# Substitutions in an antibody Fv against a Rhizobacter retropepsin-domain protein

The target is a retropepsins domain-containing protein from an unclassified Rhizobacter.

Target sequence: MSSRLSFQIVQDRPLIEVEVKPSLVFQQVFANNAPHLVPSTKQLFLVDTGATFCVIDEGLVANWRLPKNNPVIVGSGTQISAAGWRYDLSLKLQDSQGGSWIHSLVPVATVKPGHFGAEVFAGIIGMDIIKQAVFHLDGPSGSCSLTW

Starting heavy and light variable domains, each numbered sequentially: VH: EVQLQQSGPELVQPGASVKISCKTSGYTFTNNSIHWVKQSHGKSLEWIGGILPENGDTSYKQSFKDKATLTVDKSSSTAYMELNSLTSEDSAVYYCATQLLGYWGQGTLVTVSA VL: DILLTQSPAILSVSPGERVSFSCRASQSVSKNLHWFQQRINGSPRLLIEYANQLASGIPSRFSGSGSGTDFTLTINSVESEDIADYYCQQFYSSPTTFGSGTKLEIK

Here is the predicted structure of the unmutated complex.
């Protein structure tokens, strides 16, 4: 049986709700120390086939004090962008029908707070996630799905 | 800028209780745990416990389970620690700090008079 | 509980010298170890995260190393503002614990 998330184009972009937590491995360390104290946040993410890896606004997770991985530069080829870090996060993609798809350890790059400006989304789901599914975008209906 | 502002010094008698406040600003209060740390004069730091403001979940060091009670008020972004049945051994500076002790309050001196 | 042993209790050095602080854990804590500075009448200040990562706003003269049971904090050229007590903290196993501290003095 395949699993499916169903979501919509919002403001001309495929947006999906994502619950963000520290990686499952880090949650286990946190649980040994303070098992009831695992932080989380829910945000809209852009599903972006043009992104190699996932990205998040650093302000959402900076105070979680996660171990920093490799530094990265995030931006376009013609724009100066903020340097950021990669963090291992748990990403739970969710739809309004109660469906979910959990990725318990994803290396996610950060961008400086405010990088997405006035956008309604605060992160990007990249091809590292998308390539694990059939991504369907029906422009005329505005419907999107991820099937895996 | 993250700031943690604690309530002022307390001078109390043995057997009394004290409630210390820790007002926070500059970050999202609900999704970052608050921890409390004791520092007795001339001694090292000792973790008391922590609380996650979003849901009120707590974790305590075993030796403080019957001594300390941690609470939060989400509407004011303020964490509290109540210490009960005070003795001279409870005289110390008490700190609040964010998750993994990244940012610290200025400390609250509690003195239990003999 | 995991015991953290800091040695020596006091380090006395001249300005500009390199100094190293030792922290030894009673069992492996992987890299889940932080270093803190506490100046007189001040609050603890996070210096080093995860054994070797410099915290935001901390001068590059500070560095950390180690994994498992043996950890070192180093100041490569001591300045007068570095007079303080230094603590290590493990957050690998509950309860999180601290070392007894090392006091840095300037001769």
């Amino acid at each position: 049986m395949s699993s499916r998330l169903s979501f919509q184009i919002v403001q001309d972009r495929p947006l999906i709700e994502v619950e963000v937590k520290p990686s499952l491995v880090f949650q286990q360390v946190f649980a040994n120390n303070a098992p009831h104290l695992v932080p989380s946040t829910k945000q809209l993410f852009l599903v972006d086939t043009g992104a190699t890896f996932c990205v998040i606004d650093e302000g959402l997770v900076a105070n979680w004090r996660l171990p920093k991985n490799n530094p990265v530069i995030v931006g376009s080829g013609t724009q100066i962008s903020a340097a950021g870090w990669r963090y291992d996060l748990s990403l739970k993609l969710q739809d309004s029908q109660g469906g979910s798809w959990i990725h318990s350890l994803v290396p996610v790059a950060t961008v400086k707070p405010g990088h997405f400006g006035a956008e309604v989304f605060a992160g990007i789901i990249g091809m590292d996630i998308i390539k694990q599914a059939v991504f369907h975008l029906d422009g005329p209906s505005g419907s999107c799905s991820l099937t895996w | 800028e993250v700031q943690l502002q604690q309530s002022g010094p307390e001078l109390v008698q043995p057997g009394a209780s004290v409630k210390i406040s820790c007002k926070t600003s500059g970050y999202t209060f609900t999704n970052n745990s608050i921890h409390w740390v004791k520092q007795s004069h001339g001694k090292s730091l000792e973790w008391i416990g922590g609380i996650l403001p979003e849901n009120g979940d707590t974790s305590y060091k075993q030796s403080f389970k019957d001594k300390a009670t941690l609470t939060v008020d989400k509407s004011s972004s303020t964490a509290y620690m109540e210490l009960n049945s005070l003795t001279s051994e409870d005289s110390a500076v008490y700190y609040c700090a964010t998750q993994l002790l990244g940012y610290w309050g200025q400390g609250t001196l509690v003195t239990v008079s003999a | 509980d995991i015991l953290l042993t800091q040695s020596p209790a006091i380090l006395s050095v001249s300005p500009g010298e390199r100094v190293s602080f030792s922290c030894r854990a009673s069992q492996s804590v992987s890299k889940n170890l932080h270093w803190f500075q506490q100046r007189i009448n001040g609050s603890p200040r996070l210096l080093i995260e995860y054994a070797n990562q410099l915290a935001s706003g901390i001068p590059s003269r500070f560095s950390g190393s180690g994994s498992g049971t043996d950890f070192t904090l180093t100041i490569n050229s001591v300045e007068s503002e570095d007079i303080a007590d230094y603590y290590c903290q493990q957050f690998y196993s509950s309860p999180t614990t601290f070392g007894s501290g090392t006091k840095l003095e300037i001769k």

All structures and binding effects here are predictions from modelled interfaces, not measurements.

## Trial 1: heavy glutamine 99 to glutamate, heavy tyrosine 103 to tryptophan, light leucine 54 to asparagine

With these substitutions, predicted binding declines. In CDR-H3, heavy Gln99 packs against target Phe30, Pro39 and Trp64 and hydrogen-bonds to the Trp64 backbone. Glutamate loses that bond and the Pro39 contact, plausibly because a carboxylate cannot donate hydrogen bonds as an amide can. The other two positions remain peripheral, and the starting sequence stays the working design.

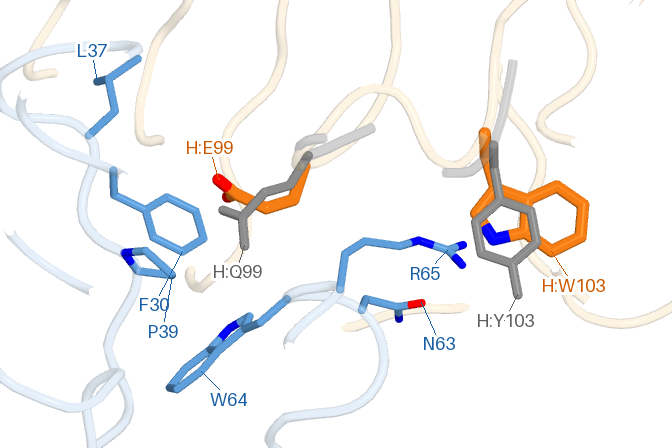
Heavy glutamine 99 to glutamate and tyrosine 103 to tryptophan near target Phe30, Trp64 and Arg65, with old side chains gray, new ones orange and target residues blue. Only one of the repeated predictions is pictured each time, with dashes for its possible hydrogen bonds; the text counts only contacts that most of the models share.

## Trial 2: heavy aspartate 57 to asparagine, heavy leucine 100 to methionine

This pair makes the Fv bind better in the model. Heavy Asn57 in CDR-H2 still lies against target His36, and heavy Met100 in CDR-H3 against target Arg65. Heavy Ser59 picks up target Leu37, but heavy Gln99 loses Phe30, so the contacts offer no clear explanation. Both substitutions enter the working design.

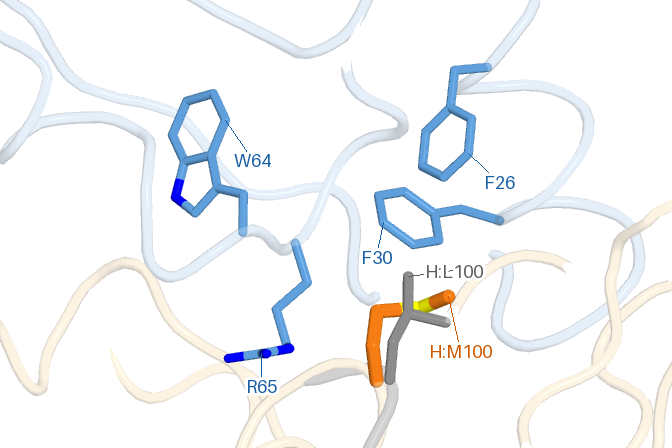
Heavy leucine 100 to methionine, with target Phe26, Phe30, Trp64 and Arg65.

## Trial 3: heavy glycine 102 to alanine, heavy tyrosine 103 to proline

The mutant is expected to bind far less avidly than the working design, and is dropped. Both original CDR-H3 residues only graze target Arg65, yet the mutant cannot be placed reliably on the target. Losing a flexible glycine while adding a proline may distort the loop.

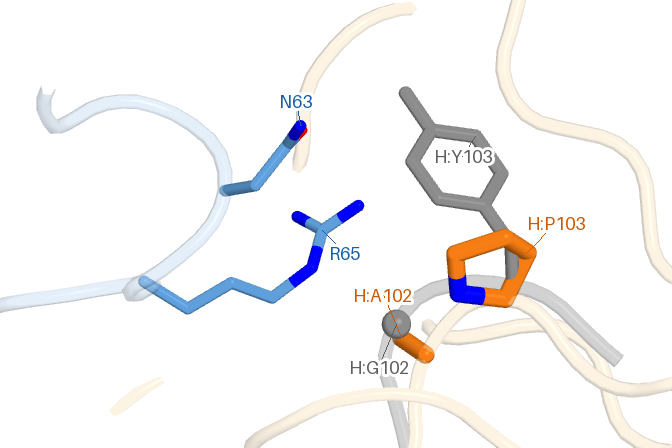
Heavy glycine 102 to alanine and tyrosine 103 to proline, near target Asn63 and Arg65.

## Trial 4: heavy serine 33 to asparagine, heavy serine 59 to isoleucine, light glutamate 49 to tyrosine

Introducing these sharply lowers predicted affinity, so none is kept. Both heavy serines rest against target Leu37, while light Glu49, in the framework, forms a salt bridge with target Arg65. No convincing complex emerges. Tyrosine cannot supply that charge, though crowding around Leu37 could also contribute.

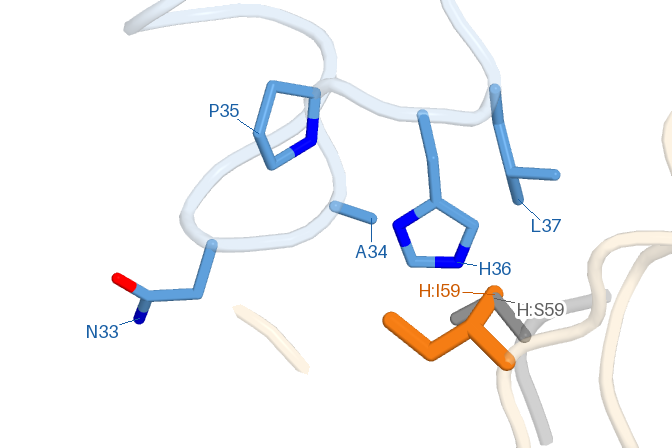
Heavy serine 59 to isoleucine, beside target Ala34, His36 and Leu37.

## Trial 5: heavy tyrosine 27 to leucine, light glutamate 49 to phenylalanine

The predicted outcome is a steep decline, and the working design stands. Heavy Tyr27 in CDR-H1 only brushes target Asn63, whereas light Glu49 pairs with target Arg65. Again an uncharged ring replaces the acid and the binding mode becomes uncertain. The salt bridge is the common suspect, although Tyr27 may support its own loop.

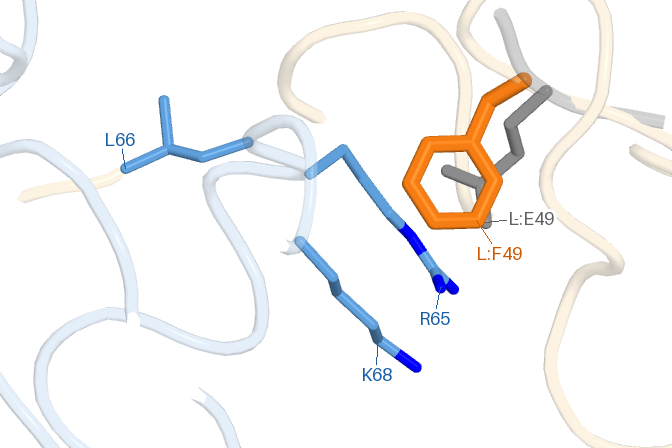
Light glutamate 49 to phenylalanine, with target Arg65, Leu66 and Lys68.

## Trial 6: heavy serine 33 to tyrosine, heavy isoleucine 51 to proline

These substitutions make computed binding much worse and are discarded. Heavy Ser33 in CDR-H1 packs against target Leu37, which heavy Ile51 barely reaches. With no dependable model of the mutant complex, we can only infer that tyrosine is too bulky or that proline disrupts the start of CDR-H2.

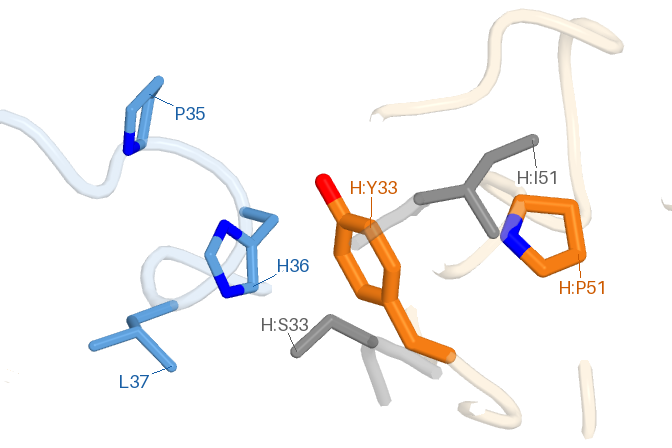
Heavy serine 33 to tyrosine and isoleucine 51 to proline, near target Pro35, His36 and Leu37.

## Trial 7: heavy glutamate 54 to serine, light alanine 55 to valine

This mutant is predicted to bind about as well as the working design, which is retained. The shorter heavy Ser54 gives up a CDR-H2 hydrogen bond to target Ser40, and light Val55 in CDR-L2 just reaches target Arg65. The bond seems dispensable, unless the two effects cancel.

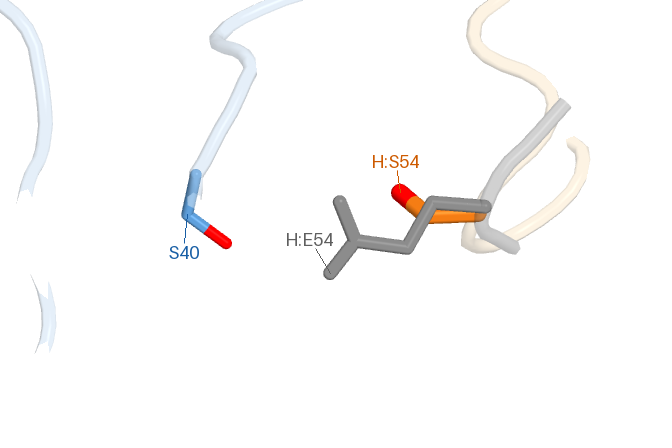
Heavy glutamate 54 to serine, with target Ser40.

## Trial 8: light asparagine 32 to tryptophan, light tyrosine 92 to isoleucine

Introducing this pair raises predicted affinity. In CDR-L1, light Asn32 hardly touches target Val29, but tryptophan spreads across Phe26, Val29 and Pro67, a nonpolar patch well suited to an indole. Light Ile92 in CDR-L3 makes only glancing contacts, while heavy Met100 now reaches Phe26. Tryptophan is the likelier contributor, though it is not tested alone. Both substitutions join the working design.

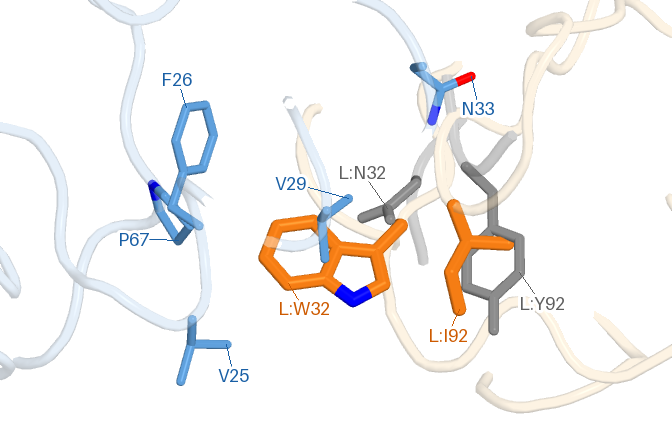
Light asparagine 32 to tryptophan and tyrosine 92 to isoleucine, with target Phe26, Val29, Asn33 and Pro67.

## Trial 9: heavy serine 33 to isoleucine, heavy glutamine 99 to serine

The modelled outcome is essentially no change. Heavy Ile33 keeps the contact with target Leu37. Heavy Ser99 trades glutamine's contacts with target Phe30, Pro39 and Trp64 for hydrogen bonds to Arg65 and the Asn63 backbone. Meanwhile, light Phe91 and Thr96 lose their bonds to target Asn33. Gains and losses apparently balance, and the pair is not adopted.

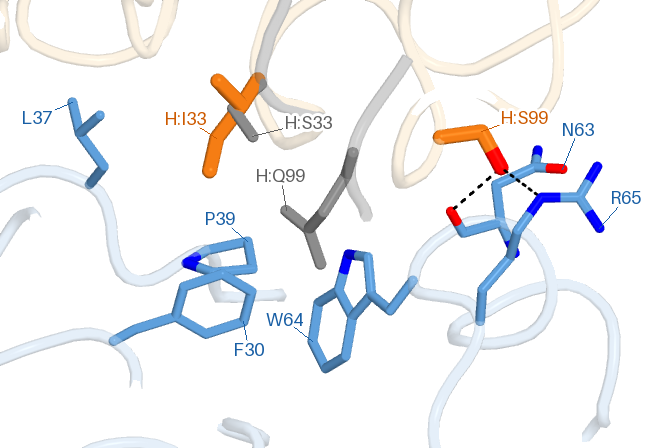
Heavy glutamine 99 to serine and serine 33 to isoleucine, with target Phe30, Leu37, Asn63, Trp64 and Arg65.

## Trial 10: heavy glycine 50 to leucine, heavy methionine 100 to alanine

These make the Fv bind far worse in the prediction, and neither is kept. Heavy Met100 lies against target Phe26, Phe30 and Arg65, a span alanine is too short to cover. Leucine also adds bulk at heavy position 50, close to target Leu37. Either could explain why no well-defined complex results.

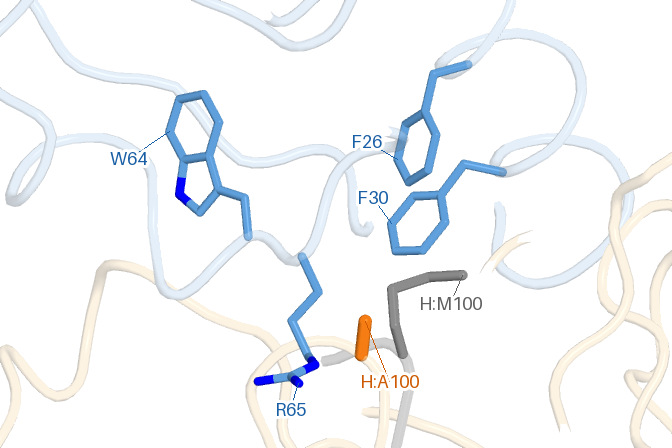
Heavy methionine 100 to alanine, laid onto the earlier design's pose, with target Phe26, Phe30, Trp64 and Arg65.

## Trial 11: heavy serine 33 to arginine, heavy asparagine 57 to glycine, light serine 93 to glycine

The triple mutant is expected to bind much less avidly, and is set aside. Heavy Arg33 adds target Phe30 to the Leu37 contact, but puts a charge among hydrophobic side chains, which is probably costly. Heavy Gly57 loses asparagine's packing and hydrogen bond with target His36, and heavy Gln99 loses its bond to Trp64. Light position 93 remains marginal.

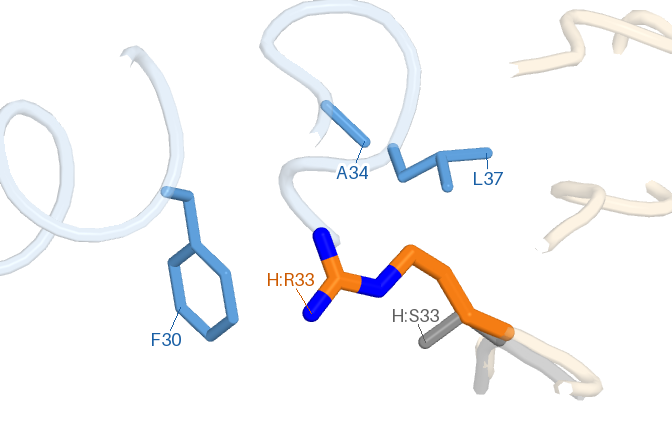
Heavy serine 33 to arginine, with target Phe30, Ala34 and Leu37.

## Trial 12: heavy serine 33 to isoleucine, heavy glutamine 99 to serine, light serine 93 to asparagine

Introducing these raises computed affinity, and all three enter the working design. Heavy Ile33 packs on target Phe30 as well as Leu37, a good hydrophobic match. Heavy Ser99 again exchanges glutamine's contacts for hydrogen bonds to target Asn63 and Arg65. Only light Asn93, in CDR-L3, distinguishes this variant from trial 9, so it tips the balance in this background. It merely skims target Asn32 and Asn33, suggesting an indirect effect.

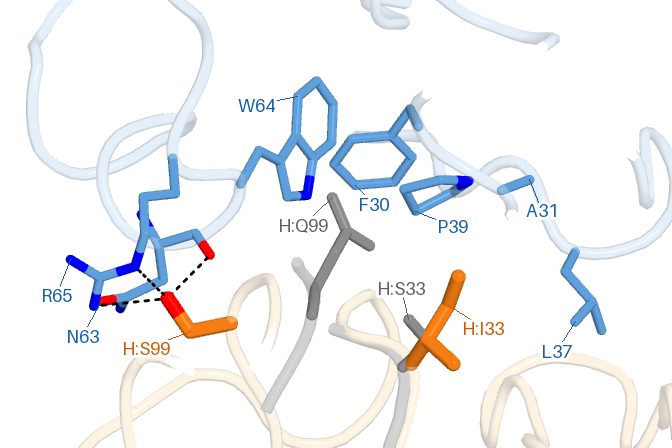
Heavy glutamine 99 to serine and serine 33 to isoleucine, among target Phe30, Leu37, Pro39, Asn63 and Arg65.

## Trial 13: light glutamate 49 to glutamine, light isoleucine 92 to threonine, light asparagine 93 to tyrosine

The result is a large decline in predicted binding, so the working design stays. Light Gln49 loses both the salt bridge and the packing with target Arg65, heavy Ser99 loses a hydrogen bond to that arginine, and the Fv shifts. The two CDR-L3 positions still touch only lightly. Glutamine nearly matches glutamate in shape, which points to charge, although the accompanying substitutions prevent a firm assignment.

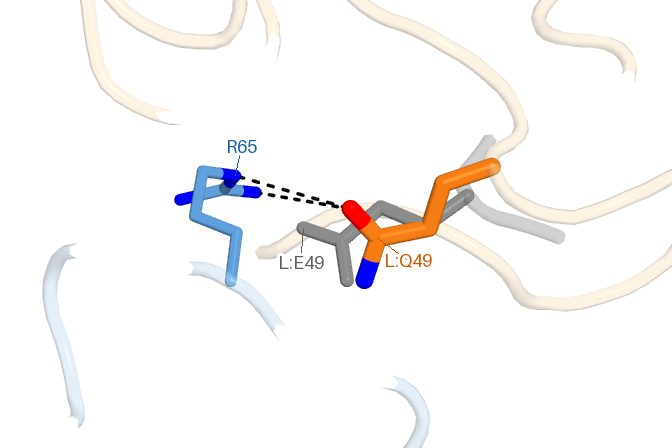
Light glutamate 49 to glutamine, with target Arg65.

## Trial 14: light asparagine 52 to serine, light alanine 55 to valine

This pair makes modelled binding worse and is not kept. Neither original CDR-L2 residue holds a steady contact, nor does light Ser52. Light Val55 grazes target Arg65, as it does without a net penalty in trial 7. The contacts do not account for the decline.

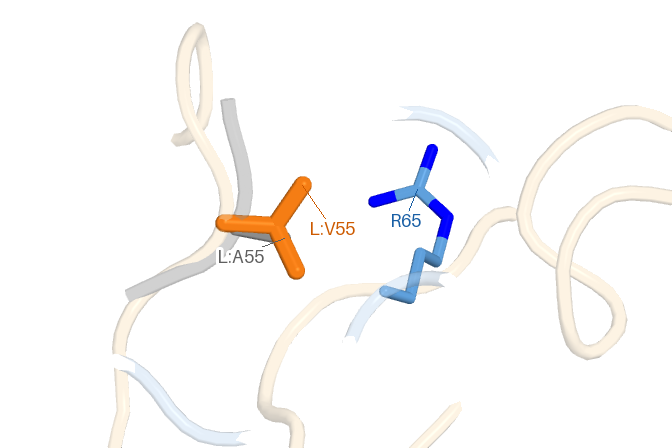
Light alanine 55 to valine, with target Arg65.

## Trial 15: heavy asparagine 31 to leucine, heavy glycine 50 to leucine, light tyrosine 50 to threonine

This mutant is predicted to bind far less avidly and is rejected. Light Tyr50 in CDR-L2 covers target Phe26, Leu66 and Pro67 and hydrogen-bonds to the Arg65 backbone, a reach threonine probably lacks. Heavy Asn31 bonds to target Trp64 through its backbone, which leucine could preserve. However, heavy Leu50 again accompanies a complex that cannot be modelled reliably, so the cause is unresolved.

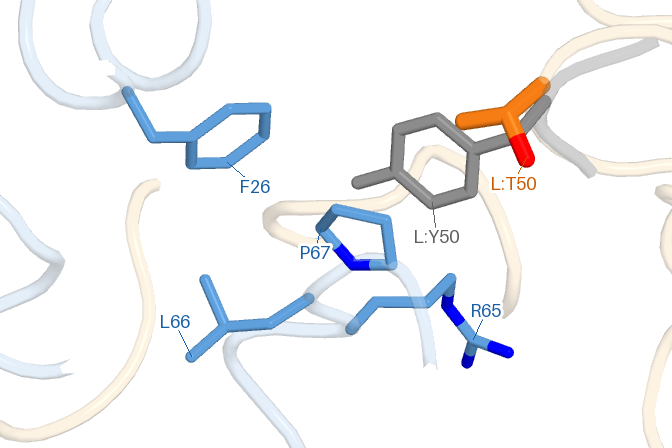
Light tyrosine 50 to threonine, laid onto the earlier design's pose, with target Phe26, Arg65, Leu66 and Pro67.

## The final design and the target's preferences

The best design comes from trial 12 and carries heavy Ile33, Asn57, Ser99 and Met100 with light Trp32, Ile92 and Asn93. Its predicted binding is far better than the starting design's, with moderate confidence in the interface.

Final sequences: VH: EVQLQQSGPELVQPGASVKISCKTSGYTFTNNIIHWVKQSHGKSLEWIGGILPENGNTSYKQSFKDKATLTVDKSSSTAYMELNSLTSEDSAVYYCATSMLGYWGQGTLVTVSA VL: DILLTQSPAILSVSPGERVSFSCRASQSVSKWLHWFQQRINGSPRLLIEYANQLASGIPSRFSGSGSGTDFTLTINSVESEDIADYYCQQFINSPTTFGSGTKLEIK

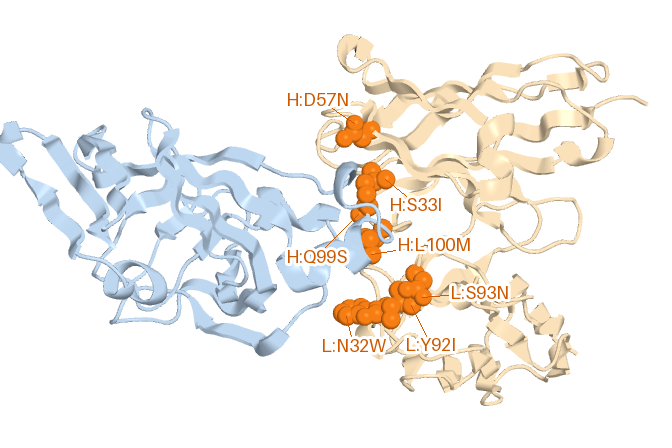
The final complex, with the target pale blue, the Fv pale orange and side chains that differ from the start as orange spheres.

The predictions favor surrounding target Arg65 with an acid at light 49, a long nonpolar side chain at heavy 100 and a neutral hydrogen-bonding residue at heavy 99. They favor aromatics at light 32 and 50 over the patch formed by target Phe26, Val29 and Pro67. Isoleucine at heavy 33 suits target Phe30 and Leu37, asparagine at heavy 57 engages His36, and asparagine at light 93 helps alongside heavy Ile33 and Ser99.

The features to avoid are inferred from combined substitutions, so each is tentative. The predictions disfavor neutralizing light Glu49, adding charge at heavy 33 or 99, truncating heavy Met100 or light Tyr50, enlarging heavy Gly50, and placing proline at heavy 51 or 103.